# Side-chain substitutions in a nanobody modelled against an ASCH domain-containing protein

The target is a bacterial ASCH domain-containing protein, possibly represented here by a single domain. Its site comprises several strands and the loops beside them, mixing aliphatic, polar and basic side chains. All structures and outcomes below are computed; no affinity has been measured.

Target sequence: MPLHKILLRSRPFNAIKNGTKTVEVRANKKVGRLDYAQVAEGDYMVFINQETGKSVKCLVERVTLYKDVKSLLLAEGVENTLSSGGDLEAGIKSIESITDYKKVIANKGVFAYRIKLIV

Starting nanobody: QVQLVESGGGLVQAGGSLRLSCAASGFTFSIELMAWYRQAPGKEREWVAAILPDNDETRYADSVKGRFTISRDNAKNTVYLQMNSLKPEDTAVYYCNVVTYRSWDEIETYWGQGTQVTVSA

Here is the predicted structure of the unmutated complex.
Amino acid sequence: MPLHKILLRSRPFNAIKNGTKTVEVRANKKVGRLDYAQVAEGDYMVFINQETGKSVKCLVERVTLYKDVKSLLLAEGVENTLSSGGDLEAGIKSIESITDYKKVIANKGVFAYRIKLIV
Amino acid sequence: QVQLVESGGGLVQAGGSLRLSCAASGFTFSIELMAWYRQAPGKEREWVAAILPDNDETRYADSVKGRFTISRDNAKNTVYLQMNSLKPEDTAVYYCNVVTYRSWDEIETYWGQGTQVTVSA
């Protein structure tokens, strides 16, 4: 099965490692050479802490494409998706503030990947 | 023998530009992550930027986003930091950092000796 390496900041990285973040969010776009539309159920994601180089490996259990961030967060849960805290509105703003995300999501949607940490 | 050699530091006026290079040699395992850190006098070393060689994904500290660009040259096994619109607060020793896997699940971290960047008002 394909293995996709993905950079994360320390806060979301630690949330995956401690089990509180079970859903990863990516706009339907290409980042570097990684096309997120090509990530499938059964693939692996290796998250690399961009500030330390440490990594964790996850199984992609489910891939869901949503039309917008609100739909994604209502279905997947803000606390399962975001490590920053806050309510639905704060979560929407956080995701849509990422460079290019608001425009890309409006045109092509946003993926939720349910992930299971592999020890 | 693993070696990381930084170059390109120097003295520059505020608003100016510098390009740092870090040549990596002697690695027997794939390089997993390449990064730049900096340390100003009296401060802790801080992360500046990283590049994932696997897919060329880049990340930046908020303080440098939009002004600095990390890149690499696979043929030369070299990582660069292009620093534009430099400010006095960017003054620091800049360190190259390379992470490799000793085995598929064990990391090794390597540091260069640093290059001084000084930005005058």
């Amino acid at each position: 099965m394909p293995l996709h390496k993905i950079l994360l900041r320390s806060r979301p990285f630690n949330a995956i490692k401690n089990g509180t973040k079970t859903v990863e969010v990516r706009a339907n776009k290409k980042v570097g050479r990684l096309d997120y539309a090509q990530v499938a159920e059964g693939d692996y994601m290796v998250f690399i802490n961009q500030e330390t180089g440490k990594s964790v490996k996850c199984l992609v259990e489910r891939v869901t494409l949503y039309k917008d961030v609100k739909s994604l967060l209502l279905a997947e849960g803000v606390e399962n998706t975001l490590s920053s805290g806050g309510d639905l509105e704060a979560g929407i703003k956080s995701i849509e503030s990422i460079t290019d995300y608001k425009k890309v999501i409006a045109n092509k949607g946003v993926f939720a990947y349910r992930i299971k940490l592999i020890v | 023998q693993v070696q990381l050699v930084e170059s390109g530091g120097g003295l520059v006026q505020a608003g100016g530009s510098l390009r740092l290079s870090c040549a990596a040699s002697g690695f027997t395992f794939s390089i997993e992550l390449m990064a730049w850190y900096r340390q100003a006098p009296g401060k802790e070393r801080e992360w500046v930027a990283a590049i994932l060689p696997d897919n060329d994904e880049t990340r930046y500290a908020d303080s440098v986003k939009g002004r600095f660009t990390i890149s690499r040259d696979n043929a030369k096994n070299t990582v660069y930091l292009q620093m534009n619109s430099l400010k006095p607060e960017d003054t620091a020793v800049y360190y190259c950092n390379v992470v490799t896997y000793r085995s598929w699940d064990e990391i090794e971290t390597y540091w260069g000796q640093g290059t001084q960047v000084t930005v005058s008002a």

Numbering is sequential along each chain, not by an antibody scheme. Substitutions are always in the binder, and each step is compared with the baseline, the best design so far.

1. Glutamine goes in place of CDR2 Asp54, which rests against target Lys5 and hydrogen-bonds through its backbone to target Arg33. With glutamine there, the binder is predicted to bind worse. No reliable pose emerges; a longer, neutral side chain may suit these basic neighbours less well.

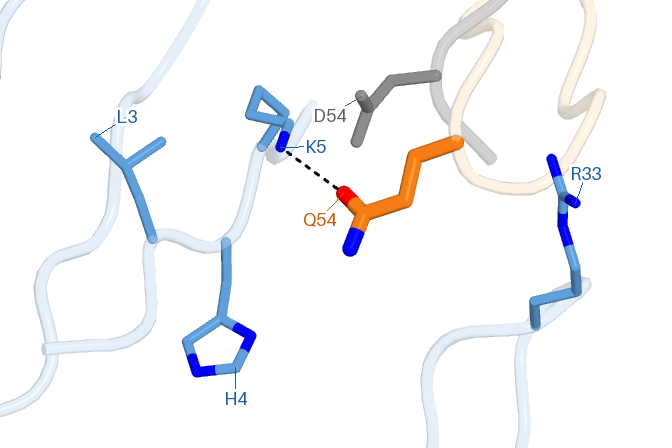
Gln54 (orange) in place of aspartate (gray), with target Lys5 and Arg33 (blue). Each close-up shows one of several predicted models, with close polar atoms joined by dashes; the description keeps to bonds found in a majority of the models.

2. Arginine goes in place of CDR1 Leu33, which lies against target Gln50, and proline in place of CDR3 Ile107, which meets target Lys54. The pair renders the binder far less potent in the prediction. The pose is uncertain, and neither substitution can be singled out.

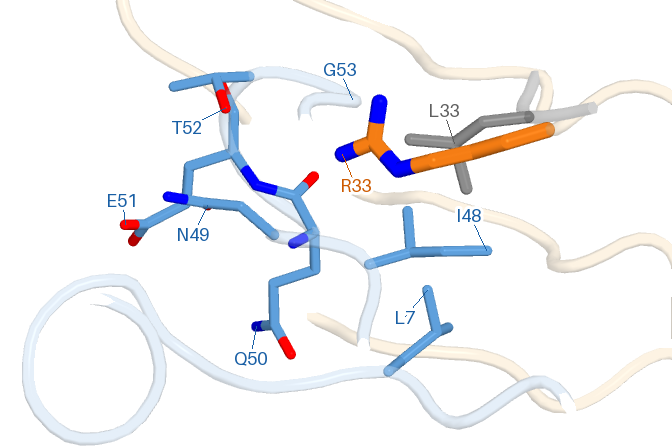
Arginine in place of Leu33, overlaid on the baseline pose, with target Ile48, Gln50 and Gly53.

3. Leucine goes in place of Asp54, the neighbour of target Lys5, and serine in place of CDR2 Arg59, which both packs against and hydrogen-bonds to target Leu7 and Gln50. Together they weaken the predicted interaction. No dependable pose results; losing either the acid or arginine's reach could be responsible.

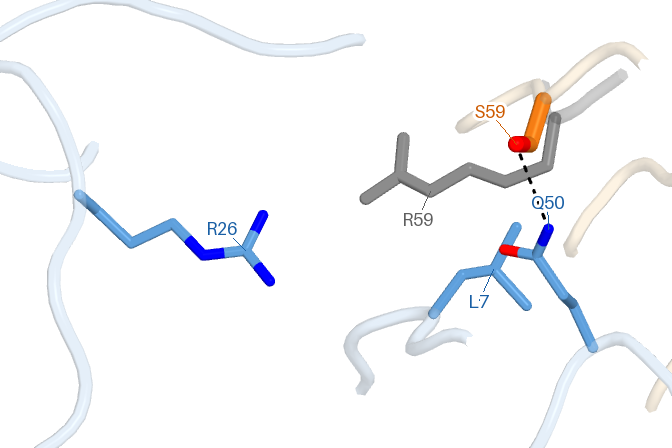
Serine in place of Arg59, with target Leu7, Arg26 and Gln50.

4. Serine goes in place of CDR1 Phe29, which has no lasting target contact, and arginine in place of Leu33, beside target Gln50. With both present, the binder is expected to bind better, and this becomes the baseline. Ser29 also makes no lasting contact, whereas binder Arg33 lies along target Ile48 and Gly53 and hydrogen-bonds to the Gln50 backbone. Binder Leu52 gains target Ile6 and binder Trp104 gains target Lys57, while binder Val99 leaves target Gly53. Arginine's long stem and polar tip may suit this patch, although step 2 shows that it is no guarantee, and Ser29 may contribute.

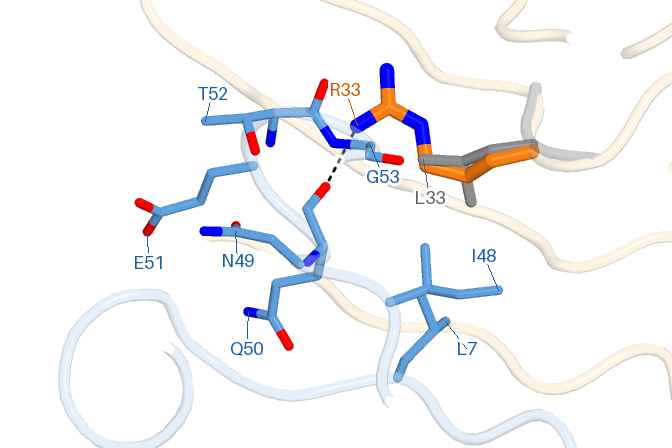
Arginine in place of Leu33, with target Ile48, Gln50 and Gly53.

5. Glutamate goes in place of Asp54, against target Lys5, and leucine in place of Ile107, against target Lys54. These render the modelled binder far less potent. No convincing pose remains. Charge and hydrophobicity are conserved, so shape may matter at either position.

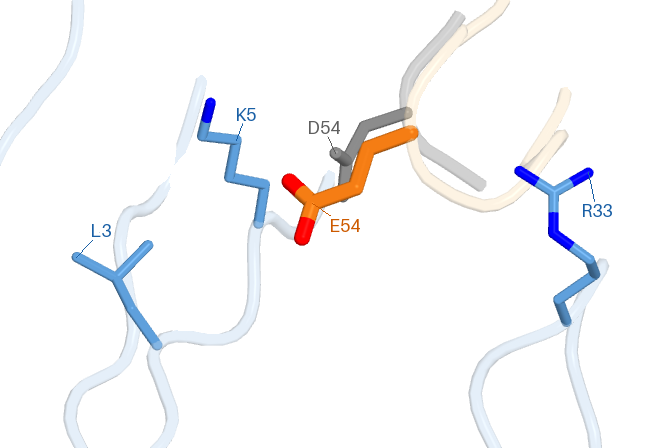
Glutamate in place of Asp54, with target Leu3, Lys5 and Arg33.

6. Lysine goes in place of binder Arg33, which contacts target Ile48, Gly53 and the Gln50 backbone. This greatly weakens the predicted interaction. The complex is no longer well defined, suggesting that arginine's flat guanidinium group, with its several hydrogen-bond donors, supplies something beyond charge.

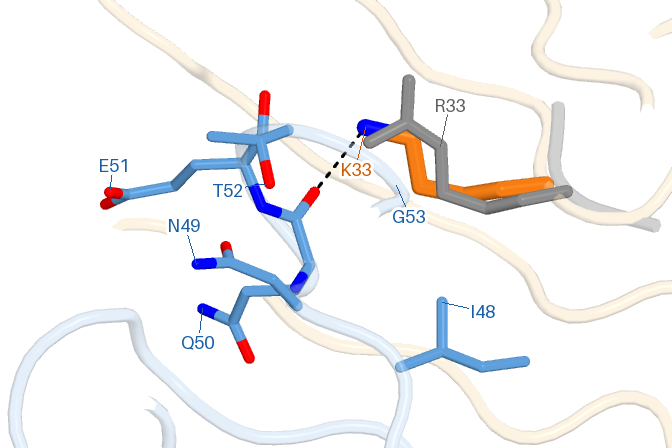
Lysine in place of binder Arg33, with target Ile48, Gln50 and Gly53.

7. Tryptophan goes in place of CDR2 Asn55, which hydrogen-bonds to the target Lys5 backbone and pairs backbone to backbone with target Arg33. With tryptophan there, the binder is expected to bind far worse. The pose is unresolved; an indole is probably too bulky where the chains approach so closely.

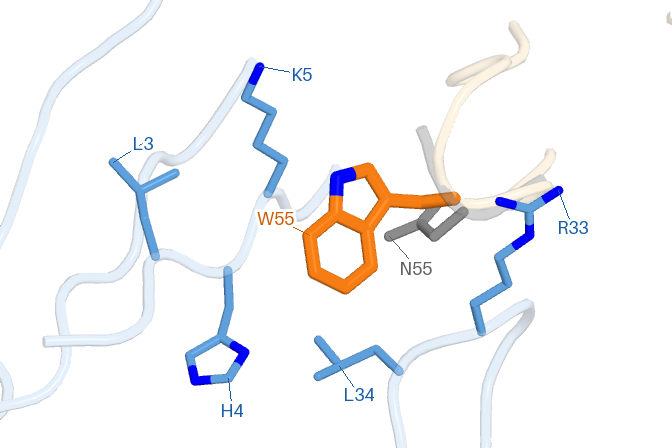
Tryptophan in place of Asn55, with target Lys5, Arg33 and Leu34.

8. Valine goes in place of Asp54, beside target Lys5 and Arg33, and leucine in place of CDR2 Thr58, which only grazes target Leu7. They render the binder much less potent in the model. No reliable pose appears. Every variant lacking Asp54 has fared worse, hinting that a short acid is preferred, though Leu58 may share responsibility.

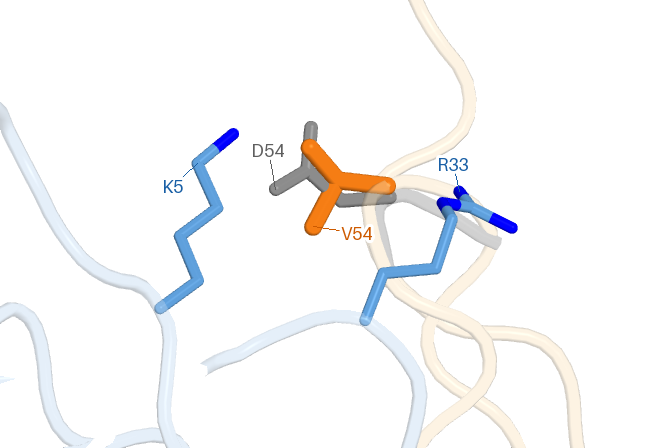
Valine in place of Asp54, with target Lys5 and Arg33.

9. Aspartate goes in place of CDR2 Leu52, which nestles among target Lys5, Ile6, Leu7 and Ile48, and tryptophan in place of Asn55, beside target Arg33. The combination sharply weakens the predicted interaction. It yields no credible pose. Burying a carboxylate among aliphatic groups is probably costly, but Trp55 alone already produces a large loss.

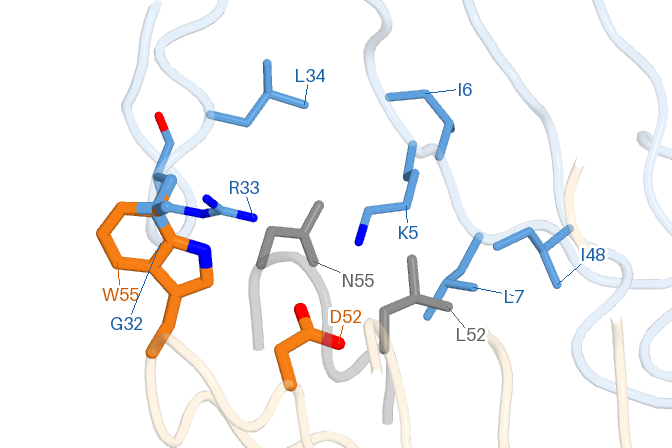
Aspartate and tryptophan in place of Leu52 and Asn55, with target Lys5, Leu7, Arg33 and Ile48.

10. Methionine goes in place of CDR2 Pro53, whose backbone hydrogen-bonds to target Arg33, and glutamine in place of Arg59, which bonds to target Leu7 and Gln50 but sits near target Arg9 and Arg26. With these present, the binder is predicted to bind worse. Met53 merely brushes target Arg33, and Gln59 keeps the packing without the hydrogen bonds. The lost bonds apparently outweigh any relief from like-charge repulsion.

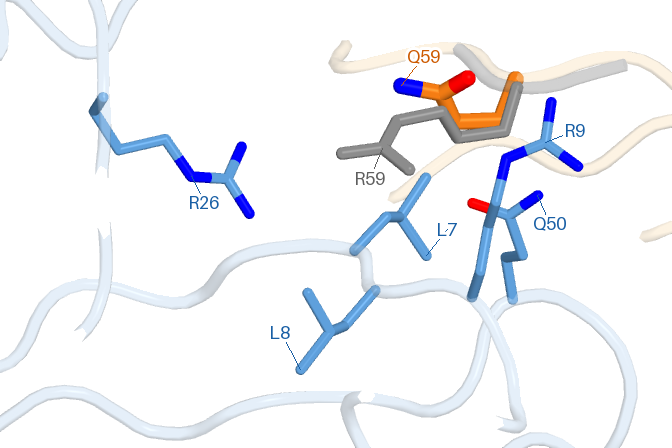
Glutamine in place of Arg59, with target Leu7, Arg9, Arg26 and Gln50.

11. Serine goes in place of CDR2 Ala50, which lightly touches target Leu7 and Gln50. This renders the binder far less potent in the prediction. No trustworthy pose is found, and such faint contacts do not explain so large an effect.

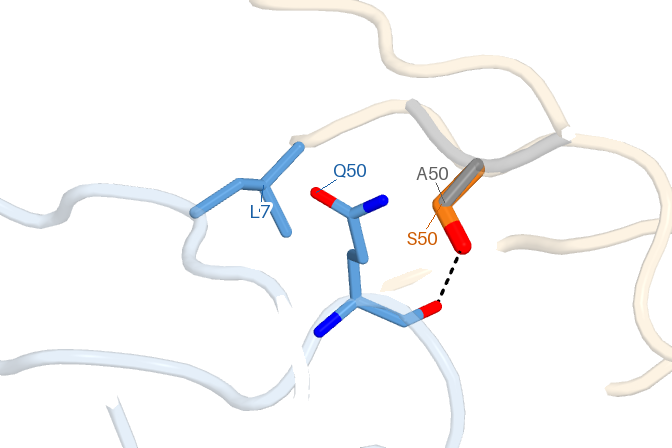
Serine in place of Ala50, with target Leu7 and Gln50.

12. Aspartate goes in place of Asn55, bonded to target Lys5 and Arg33, and isoleucine in place of CDR2 Glu57, which forms a salt bridge with target Arg26, bonds to the Leu7 backbone and packs against Leu7 and Val31. Together they greatly weaken the modelled interaction. The pose is uncertain. Isoleucine cannot make a salt bridge and aspartate lacks asparagine's donor group; either could matter.

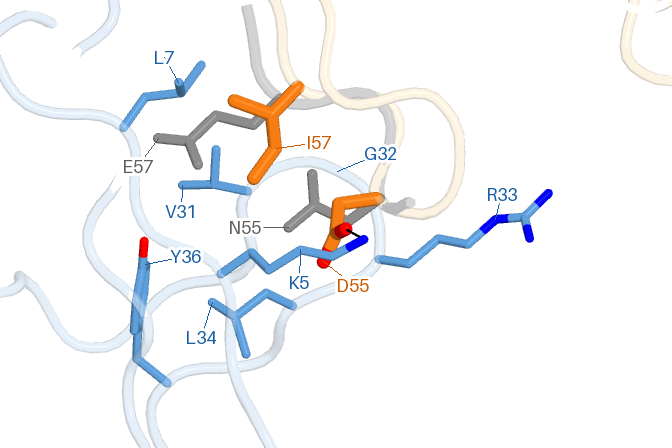
Aspartate and isoleucine in place of Asn55 and Glu57, with target Lys5, Leu7, Val31 and Arg33.

13. Alanine goes in place of Pro53, bonded to target Arg33, and histidine in place of CDR3 Tyr101, which rests on target Ser55 and bonds to the Gly53 backbone. With both present, the binder is expected to bind worse. The new residues only skim those partners, although binder Glu32, Val99 and Trp104 gain packing against target Lys5, Gly53 and Val119, respectively. Proline's rigidity or tyrosine's reach may be needed to keep the hydrogen bonds.

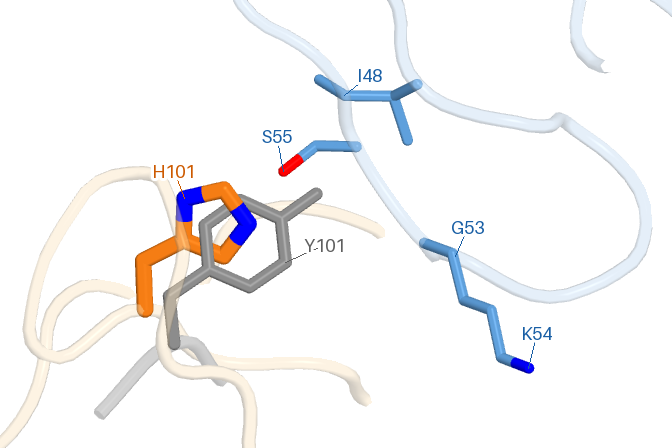
Histidine in place of Tyr101, with target Ile48, Gly53 and Ser55.

14. Aspartate goes in place of CDR1 Glu32, which forms a salt bridge with target Lys5. This renders the binder more potent in the prediction and becomes the baseline. Asp32 keeps the bridge, and binder Asp54 now also bridges to that lysine. Binder Tyr101 gains target Ile48, and binder Ile107 gains target Gly53. The shorter acid may let the lysine settle between both carboxylates.

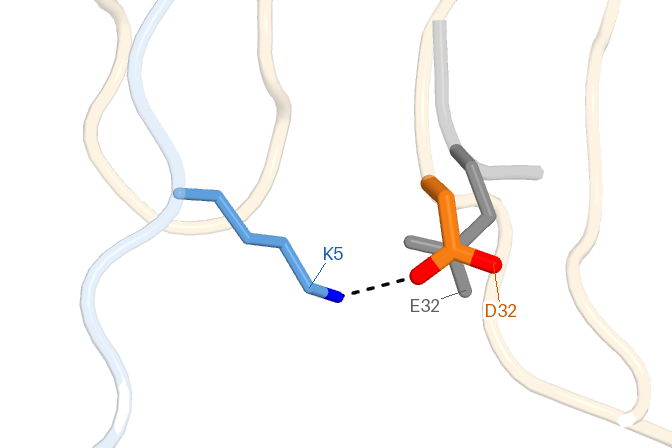
Aspartate in place of Glu32, with target Lys5.

15. Threonine goes in place of CDR2 Asp56, salt-bridged to target Arg33, and asparagine in place of Arg59, bonded to target Leu7 and Gln50. The pair markedly weakens the predicted interaction. No dependable pose remains, perhaps because threonine lacks the charge, asparagine lacks the length, or both.

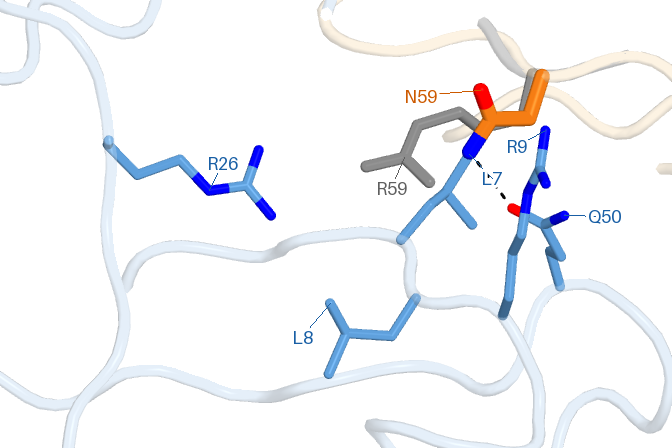
Asparagine in place of Arg59, with target Leu7, Arg26 and Gln50.

16. Serine goes in place of Asn55, which bonds to the target Lys5 and Arg33 backbones and packs against that arginine, and proline in place of Ile107, which lies on target Gly53 and Lys54. With these present, the binder is predicted to bind better, and both are retained. Ser55 keeps only the backbone pairing with target Arg33, while Pro107 just grazes target Gly53. The sparser contacts do not explain the gain, and neither substitution is isolated. Proline also featured in step 2, so its effect may depend on context.

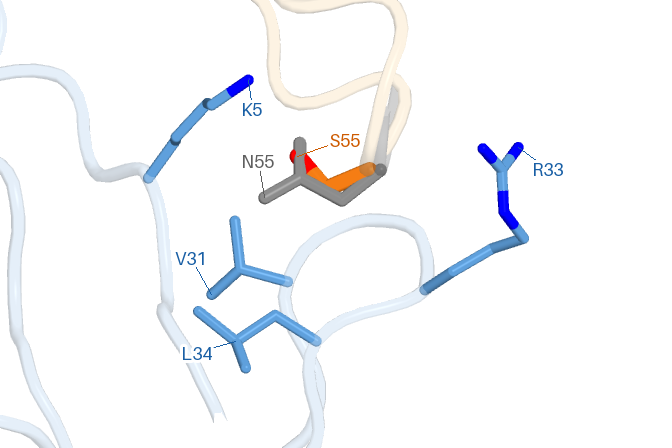
Serine in place of Asn55, with target Lys5, Val31, Arg33 and Leu34.

The best design carries Ser29, Asp32, Arg33, Ser55 and Pro107. It is predicted to bind far better than the starting nanobody, with a confidently modelled interface.

Final nanobody: QVQLVESGGGLVQAGGSLRLSCAASGFTSSIDRMAWYRQAPGKEREWVAAILPDSDETRYADSVKGRFTISRDNAKNTVYLQMNSLKPEDTAVYYCNVVTYRSWDEPETYWGQGTQVTVSA

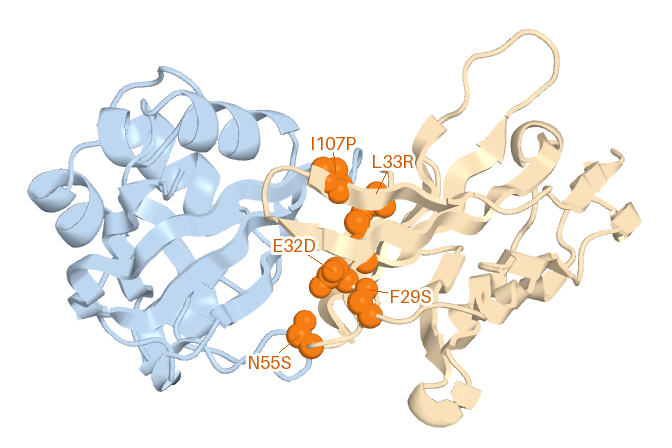
The final complex, with the target pale blue, the binder pale orange and side chains differing from the start as orange spheres.

The predictions favor acids facing the target's basic residues: aspartates at binder positions 32 and 54 for Lys5, Asp56 for target Arg33, and Glu57 for Arg26. They favor binder Leu52 on the aliphatic patch of target Ile6, Leu7 and Ile48, and arginines at 33 and 59 reaching target Gln50. Binder Pro53 and a small, neutral residue at 55 support backbone bonds to target Arg33. Binder Tyr101 and Trp104 cover the strand around target Ser55, while framework Tyr37 and Trp47, never varied, bond to the target backbone at Glu51 and Gln50. Several of these preferences rest only on paired substitutions. The clearest binder changes to avoid, each tested alone, are lysine at 33, serine at 50, glutamine at 54 and tryptophan at 55; shortening Arg59 also accompanies a predicted loss every time.